User: The target is a bacterial peptidase S24/S26A/S26B/S26C domain-containing protein.

Target sequence: MNKFERLKSELAQNGTGKMKAFGSSMLPILKSGSTLTFVRAEGYQIGDIVFCKVKGRYIDAHKVIKMDAHKGYLIANNHGHENGWTRIVYGKVVLGEYQHQVIYRSEVTGAK

Starting minibinder: DEIRAYIQHIAEDAGVSLADVEEYMRERYRRNPGFPSLESYLQYVIDNDANRYSLEASDALREKRARREAAAQ

The two are predicted to dock like this:
């Protein structure tokens, strides 16, 4: 089971999961090599950084930039490259840690 | 550094040693002329193709490990 399938399973079973993410596509928001904490939600909003599947490919952490009732969510990196529309979203990033320091925190919504 | 963290990430995902990952990376590097060093090749991969490369590496290394374990039984 690859790392994306493990994260998908953790989110489905526990509602939360962690995975390291690499690449330059979300700079400066998320640094390559950060440990990301994800949570599963019932819905996602523009600005959320999501773990999803677009056109059969896993995307570990890109932005929701548009929403549509039928097409779902439009996913893009932080540099304007659009991955495409998807209805398959597994969770959103709530915490990013680099070298044991918090470098990103989303607003927590809902109950504790 | 980032390259070492990436090597370790793949090793953990595939359940193999750091040395096994490094060997895989050197072999892929040999097939990609045009980079002056392994380090420059890996930095390019991380910057541009990190997810696809790590999945391919982990799958190949996991398959090799499984064959070795099956042969040992």
């Amino acid at each position: 089971m690859n790392k994306f399938e493990r994260l998908k399973s953790e989110l489905a079973q526990n509602g939360t999961g962690k995975m390291k993410a690499f690449g330059s596509s979300m700079l400066p928001i998320l640094k390559s090599g950060s440990t990301l904490t994800f949570v599963r939600a019932e819905g996602y909003q523009i600005g959320d950084i999501v773990f999803c599947k677009v056109k059969g490919r896993y995307i570990d952490a890109h932005k929701v930039i548009k929403m549509d009732a039928h097409k779902g969510y439009l996913i893009a990196n932080n540099h304007g490259h659009e991955n495409g529309w998807t209805r398959i979203v597994y969770g959103k990033v709530v915490l990013g840690e680099y070298q044991h320091q918090v470098i990103y925190r989303s607003e927590v919504t809902g109950a504790k | 550094d980032e390259i070492r963290a990436y090597i370790q990430h793949i090793a953990e995902d595939a359940g193999v040693s750091l040395a096994d990952v490094e060997e895989y990376m050197r072999e892929r590097y040999r097939r990609n002329p045009g980079f002056p060093s392994l380090e420059s090749y890996l930095q390019y991969v991380i910057d541009n193709d990190a997810n696809r490369y790590s999945l391919e590496a982990s799958d190949a290394l996991r398959e090799k490990r499984a064959r070795r374990e099956a042969a040992a039984q």

Expert: All structures and binding effects here are computed rather than measured, with a model scoring each interface.

User: The first candidate is His9Asp in the binder's first helix. What happens?

Expert: His9 hydrogen-bonds to target Lys3 and rests against both it and Phe22. With the substitution, the modelled interface improves. Asp9 keeps the Phe22 contact and forms a salt bridge with Lys3, so charge pairing probably explains the gain, although binder Ser54 loses its hydrogen bond to that lysine. This becomes the incumbent, the best design so far.

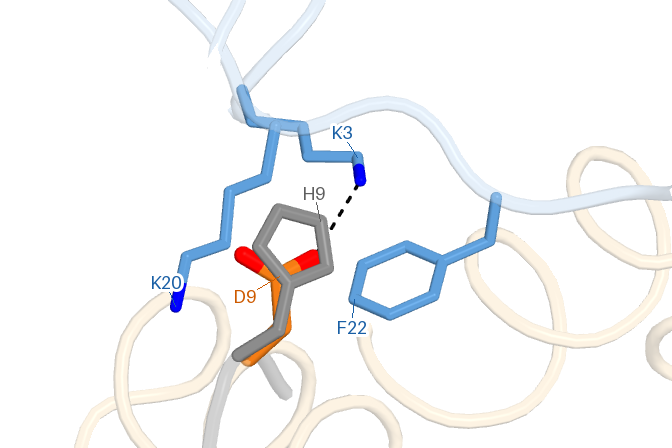
His9Asp beside target Lys3, Lys20 and Phe22, with the old side chain gray, the new one orange and target residues blue. Here and below, any dashes link polar atoms that lie close in one sampled model; the text goes by what most predictions agree on, which may be fewer bonds.

User: What about Ile46Gln?

Expert: Ile46, in the third helix, only grazes target Phe22, Gly23, Ser24 and Ser32. The candidate is inferior by the score. Gln46 hydrogen-bonds to Ser32 and the Gly23 and Ser24 backbones, but binder Glu2 loses its own bond to Ser32. The new polar contacts may not repay that loss and the cost of shedding water.

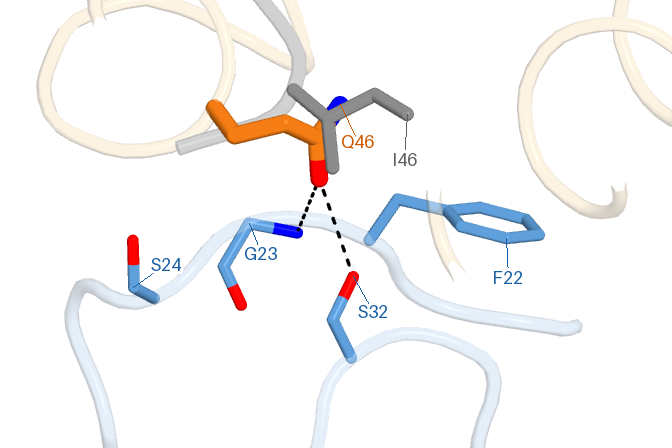
Ile46Gln with target Phe22, Gly23, Ser24 and Ser32.

User: And Asp13Glu/Ser54Trp/Leu55Trp?

Expert: Asp13 lies against target Asn2 and Lys3, bonding to the latter's backbone. In the fourth helix, Ser54 skims target Lys3 and Phe4, while Leu55 meets Asn2 and Phe4. The modelled interface deteriorates sharply, and no reliable bound arrangement emerges. The tryptophans may be too bulky, but no substitution is isolated.

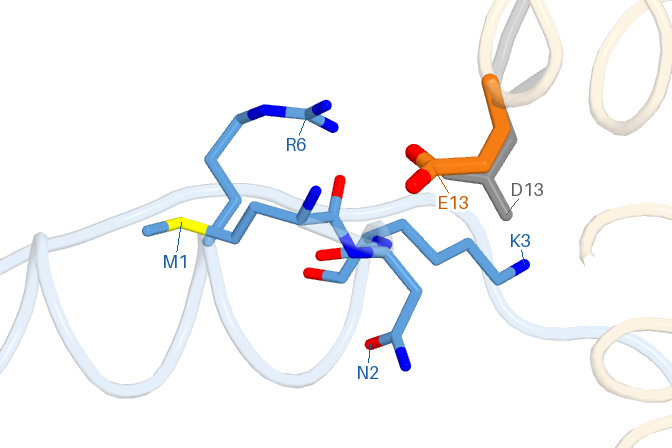
Asp13Glu, laid onto the earlier design's pose, near target Met1, Asn2, Lys3 and Arg6.

User: How does Ile46Ala fare?

Expert: It trims the isoleucine that brushes target Phe22, Gly23, Ser24 and Ser32, and is predicted to be damaging. Ala46 retains only faint contact with Phe22 and Gly23, though binder Asp47 gains a backbone hydrogen bond to Ser24. Isoleucine's bulk probably fills useful space.

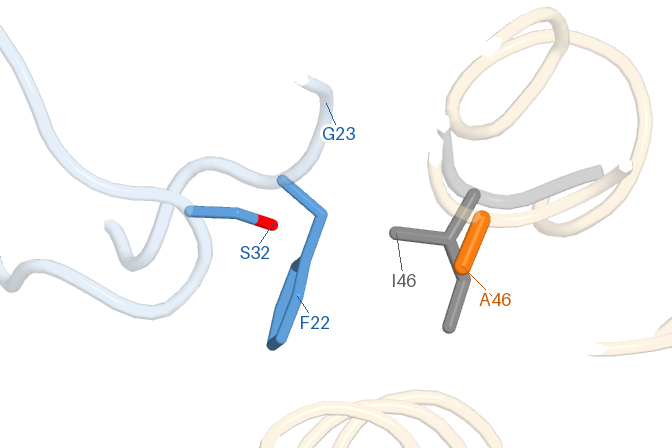
Ile46Ala beside target Phe22, Gly23 and Ser32.

User: What does Glu2Arg do?

Expert: Glu2 touches and hydrogen-bonds to target Ser32. This candidate is far inferior by the score. The model cannot place the binder with confidence, so the cause is uncertain, though arginine's length or positive charge may suit the site poorly.

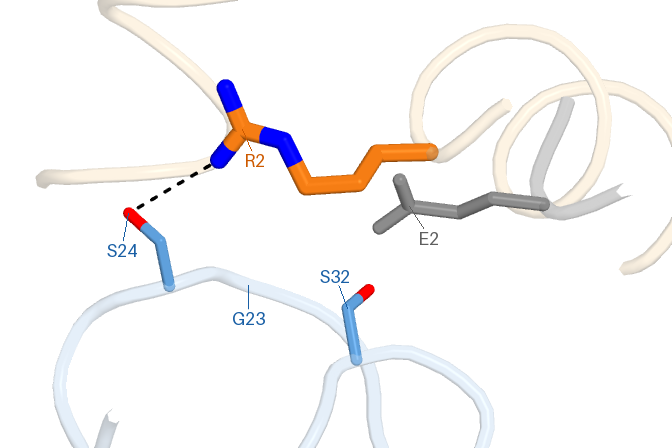
Glu2Arg near target Gly23, Ser24 and Ser32.

User: How about Asp9Ser/Asp13Gly/Ile46Thr?

Expert: Asp9 pairs with target Lys3 and touches Phe22, Asp13 meets target Asn2 and Lys3, and Ile46 sits loosely by target Gly23 and its neighbours. The combination is predicted to be severely damaging, leaving no dependable pose. Removing both carboxylates near Lys3 is a plausible cause, and glycine may also loosen the helix.

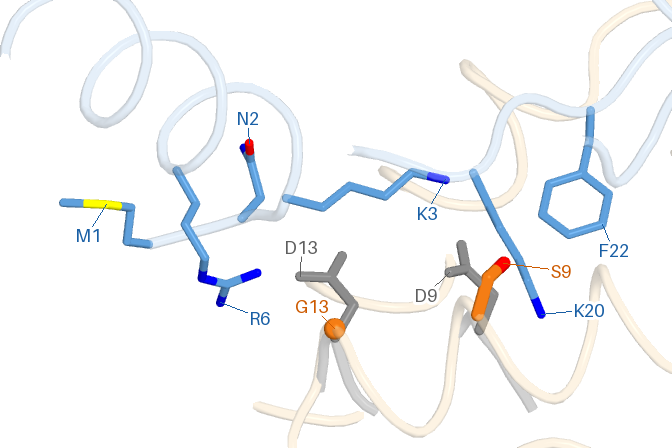
Asp13Gly and Asp9Ser, laid onto the earlier design's pose, with target Asn2, Lys3, Arg6 and Phe22.

User: What comes of Ala5Asp/Ser54Thr/Leu55Ile?

Expert: Ala5 rests on target Phe22, Ser54 hardly reaches target Lys3 and Phe4, and Leu55 contacts target Asn2 and Phe4. The modelled interface improves, and all three substitutions join the incumbent. Thr54 and Ile55 both sit against Phe4, Asp5 stays on Phe22, and binder Asp9 now reaches target Lys20. The beta-branched side chains may fit Phe4's ring more snugly, though the credit cannot be divided.

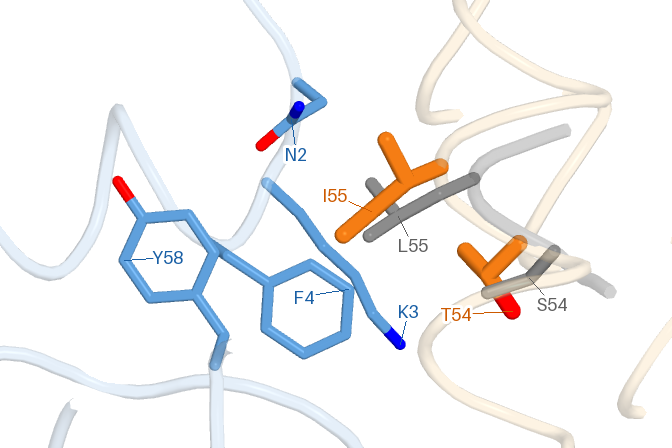
Leu55Ile and Ser54Thr with target Asn2, Lys3, Phe4 and Tyr58.

User: And Pro33Arg/Gln43Arg/Glu63Ala?

Expert: Pro33 in a loop, Gln43 in the third helix and Glu63 in the fourth make no lasting contact with the target. The change is predicted to be tolerated, scoring about level, and the incumbent stays. The replacements do not engage the target either, which probably explains the indifference.

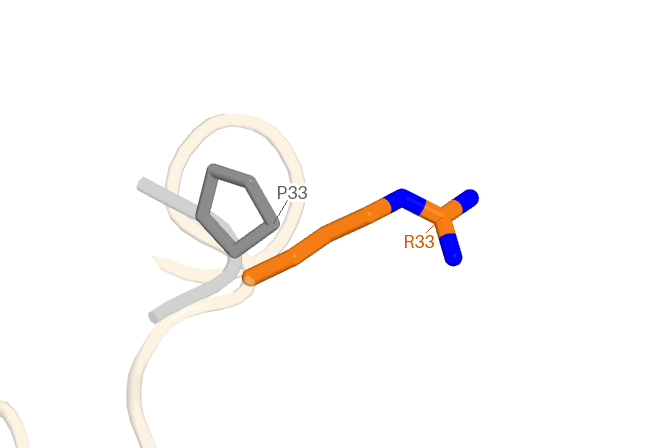
Pro33Arg, with no target residue close enough to draw.

User: What happens with Asp9Glu/Asp13Glu/Ile46Val?

Expert: In the incumbent, Asp9 and Asp13 form salt bridges with target Lys3 and Arg6 respectively, while Ile46 grazes target Phe22, Gly23 and Ser32. The modelled interface deteriorates greatly. Both bridges survive and Val46 remains peripheral, but the acids lose contact with target Lys20 and Asn2, and binder Thr54 leaves target Phe4. Longer acids may preserve charge pairing at the expense of close fit.

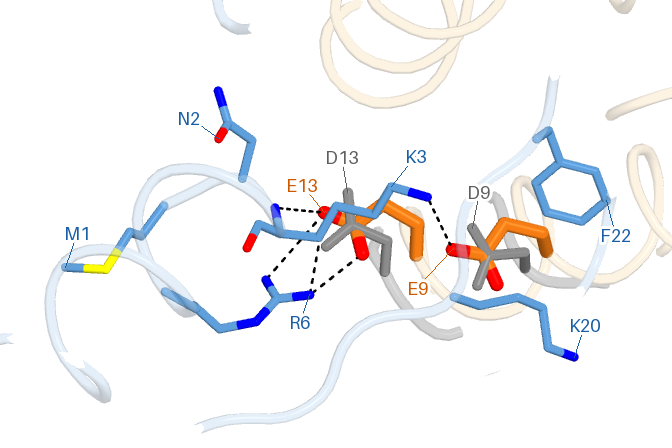
Asp13Glu and Asp9Glu with target Asn2, Lys3, Arg6, Lys20 and Phe22.

User: How does Glu2Asp/Asn51Met/Ile55Val compare?

Expert: Glu2 bonds to target Ser32. Asn51 and Ile55 lean on target Phe4, and Asn51 also hydrogen-bonds to target Asp60 and the Tyr58 backbone. By the score, the candidate is much inferior. Asp2 keeps the Ser32 bond and Val55 the Phe4 contact, while Met51 lies against target Phe4, Ile59 and Asp60 without hydrogen bonding. Losing asparagine's polar links may matter, as may shortening the other two side chains.

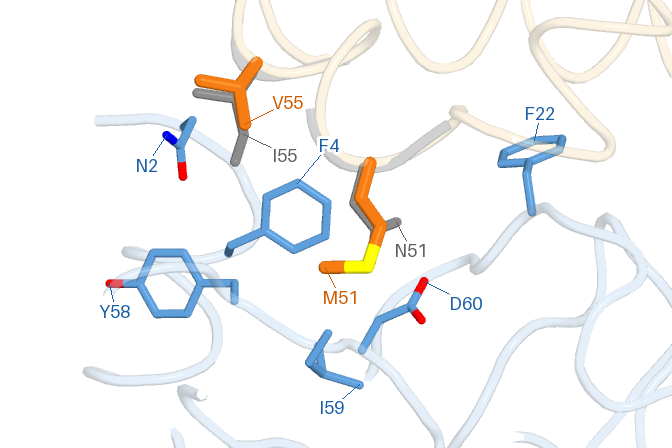
Asn51Met and Ile55Val near target Phe4, Tyr58, Ile59 and Asp60.

User: What about Asp5Thr/Asp9Asn/Arg62Met?

Expert: Asp5 touches target Phe22, Asp9 pairs with target Lys3, and Arg62 bonds to the target's Met1 backbone, near the like-charged Arg6. The set is predicted to be highly damaging. Thr5 contacts target Lys20 and Phe22, Met62 meets target Met1 and Asn2, and Asn9 offers Lys3 a neutral hydrogen bond in place of the salt bridge. Losing negative charge beside the lysines is a likely cost.

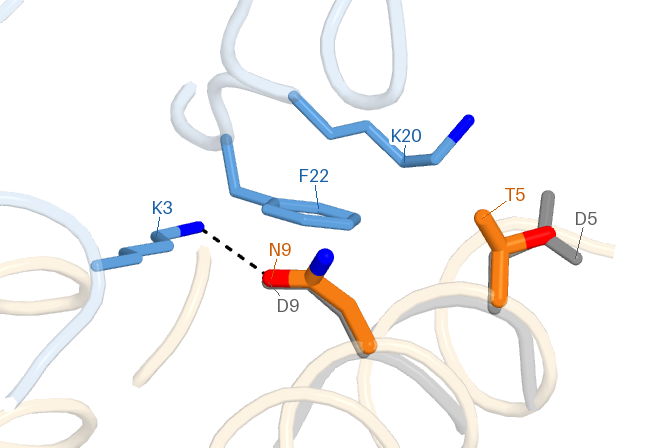
Asp9Asn and Asp5Thr beside target Lys3, Lys20 and Phe22.

User: And Asp9Ser/Asp47Glu/Ile55Arg?

Expert: Asp9 engages target Lys3, Lys20 and Phe22, Asp47 skims target Ser24, and Ile55 rests on target Phe4. The modelled interface deteriorates severely, with no trustworthy placement of the binder. Serine cannot supply the salt bridge, and arginine brings charge to a nonpolar contact, so either could contribute.

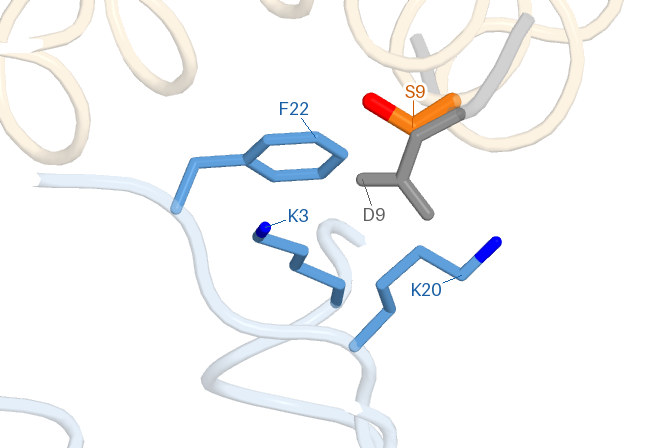
Asp9Ser with target Lys3, Lys20 and Phe22.

User: What does Asp13Glu do alone?

Expert: Asp13 touches target Asn2 and Lys3, bonds to the Lys3 backbone and pairs with Arg6. Glutamate is inferior by the score. It keeps the Lys3 and Arg6 interactions but leaves Asn2, and binder Arg62 loses its bond to target Met1. With charge unchanged, the extra methylene seems to disturb the fit at the target's amino terminus.

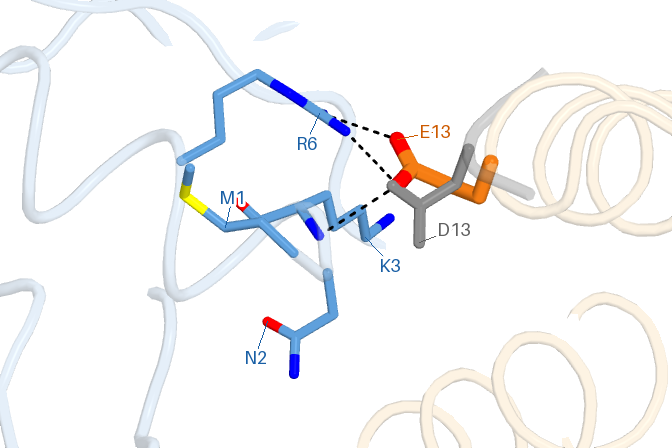
Asp13Glu beside target Met1, Asn2, Lys3 and Arg6.

User: How does Asp9Tyr fare?

Expert: Asp9 bridges to target Lys3 while nestling against Lys20 and Phe22. Tyrosine is predicted to be very damaging, and the model finds no convincing complex. A large neutral ring probably both forfeits the charge pair and crowds the site.

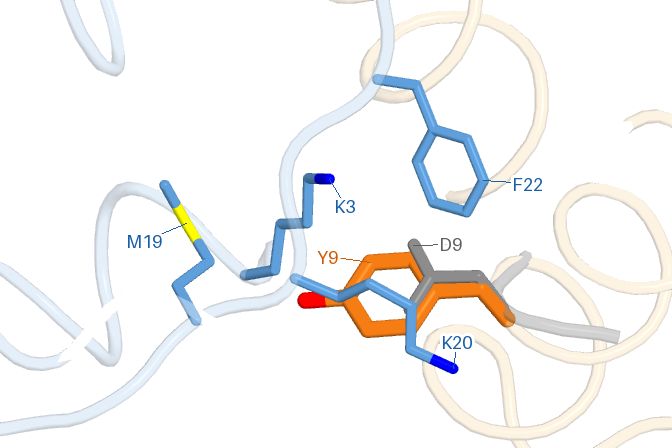
Asp9Tyr near target Lys3, Met19, Lys20 and Phe22.

User: What comes of Glu2Asn/Asp13Glu/Arg52Tyr?

Expert: Glu2 meets target Ser32, Asp13 engages target Asn2, Lys3 and Arg6, and Arg52 sits near the target's like-charged Arg57. The candidate is far inferior by the score. Asn2 of the binder still bonds to Ser32, Glu13 keeps its partners, Tyr52 lies against Arg57, and binder Asp49 gains a salt bridge to that arginine. Contacts with target Lys20 and Met1 are lost, but this hardly explains so large a drop.

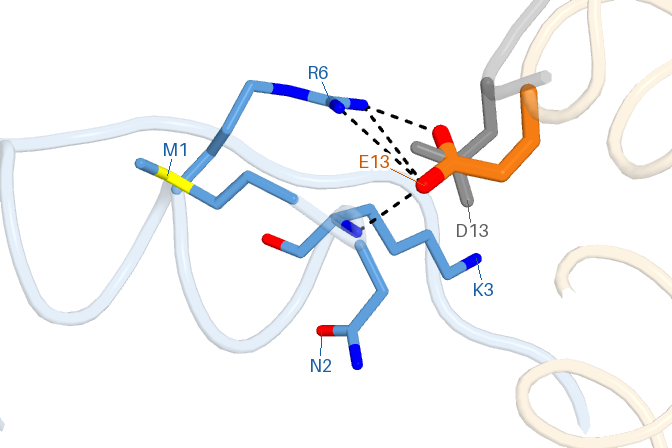
Asp13Glu with target Met1, Asn2, Lys3 and Arg6.

User: How about Glu2Leu/Asp9Gln/Ala50Phe?

Expert: Glu2 bonds to target Ser32, Asp9 pairs with target Lys3, and Ala50 abuts target Phe22. The modelled interface deteriorates steeply, and the binder's position becomes uncertain. Neutralizing Asp9 or forcing a ring into alanine's small space could be responsible.

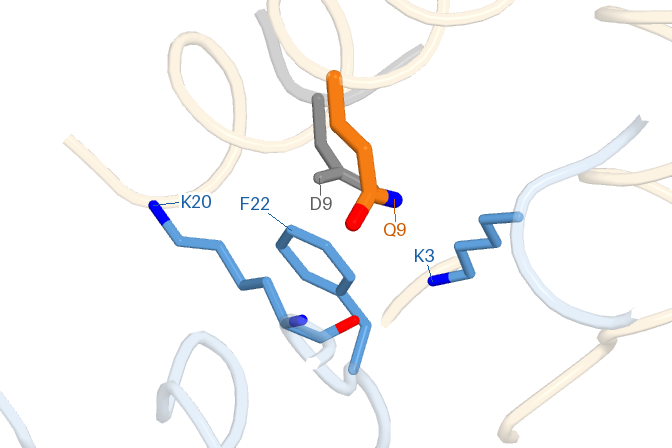
Asp9Gln beside target Lys3, Lys20 and Phe22.

User: And Glu2Leu/Ala14Val/Arg62His?

Expert: Glu2 bonds to target Ser32, Ala14 has no persistent target contact, and Arg62 bonds to the target's Met1 backbone close to Arg6. The combination is predicted to be advantageous and becomes the incumbent. Leu2 lies against target Phe22 and Ser32, His62 keeps the Met1 bond without the like-charge encounter, and Val14 stays off the interface. Binder Ile46 also settles onto Phe22. Better nonpolar packing and less repulsion may both help, though neither is tested alone.

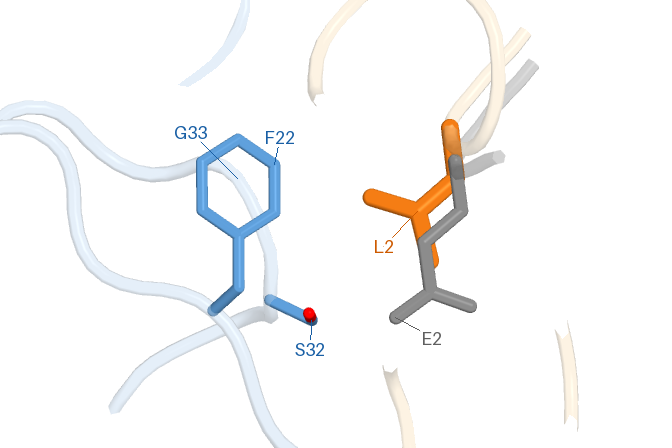
Glu2Leu with target Phe22, Ser32 and Gly33.

User: Which design is best overall, and what does this target want?

Expert: The best carries Glu2Leu/Ala5Asp/His9Asp/Ala14Val/Ser54Thr/Leu55Ile/Arg62His. It is far superior to the start by the score, with a confidently predicted interface.

Final sequence: DLIRDYIQDIAEDVGVSLADVEEYMRERYRRNPGFPSLESYLQYVIDNDANRYTIEASDALHEKRARREAAAQ

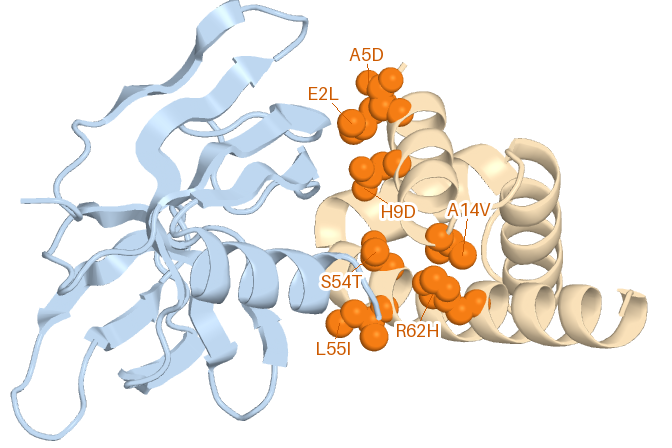
The whole final complex, with the target pale blue, the binder pale orange and side chains that differ from the start as orange spheres.

The predictions favor short acids at binder positions 9 and 13, facing target Lys3 and Arg6, and single substitutions support aspartate at both. Around target Phe22, they favor the largely nonpolar surround of binder Leu2, Tyr6, Ile46 and Ala50, edged by Asp5 and Asp9. Target Phe4 is met by the binder's compact, branched Thr54 and Ile55 and by Asn51, which also hydrogen-bonds to target Asp60. Binder Asp47 and His62 add hydrogen bonds to target Ser24 and Met1 respectively.

They disfavor arginine at binder position 2, tyrosine at 9, glutamate at 13, and alanine or glutamine at 46. Combined substitutions suggest, less firmly, avoiding other neutral residues at 9, methionine at 51, large aromatics at 50, 54 and 55, and positive charge at 55.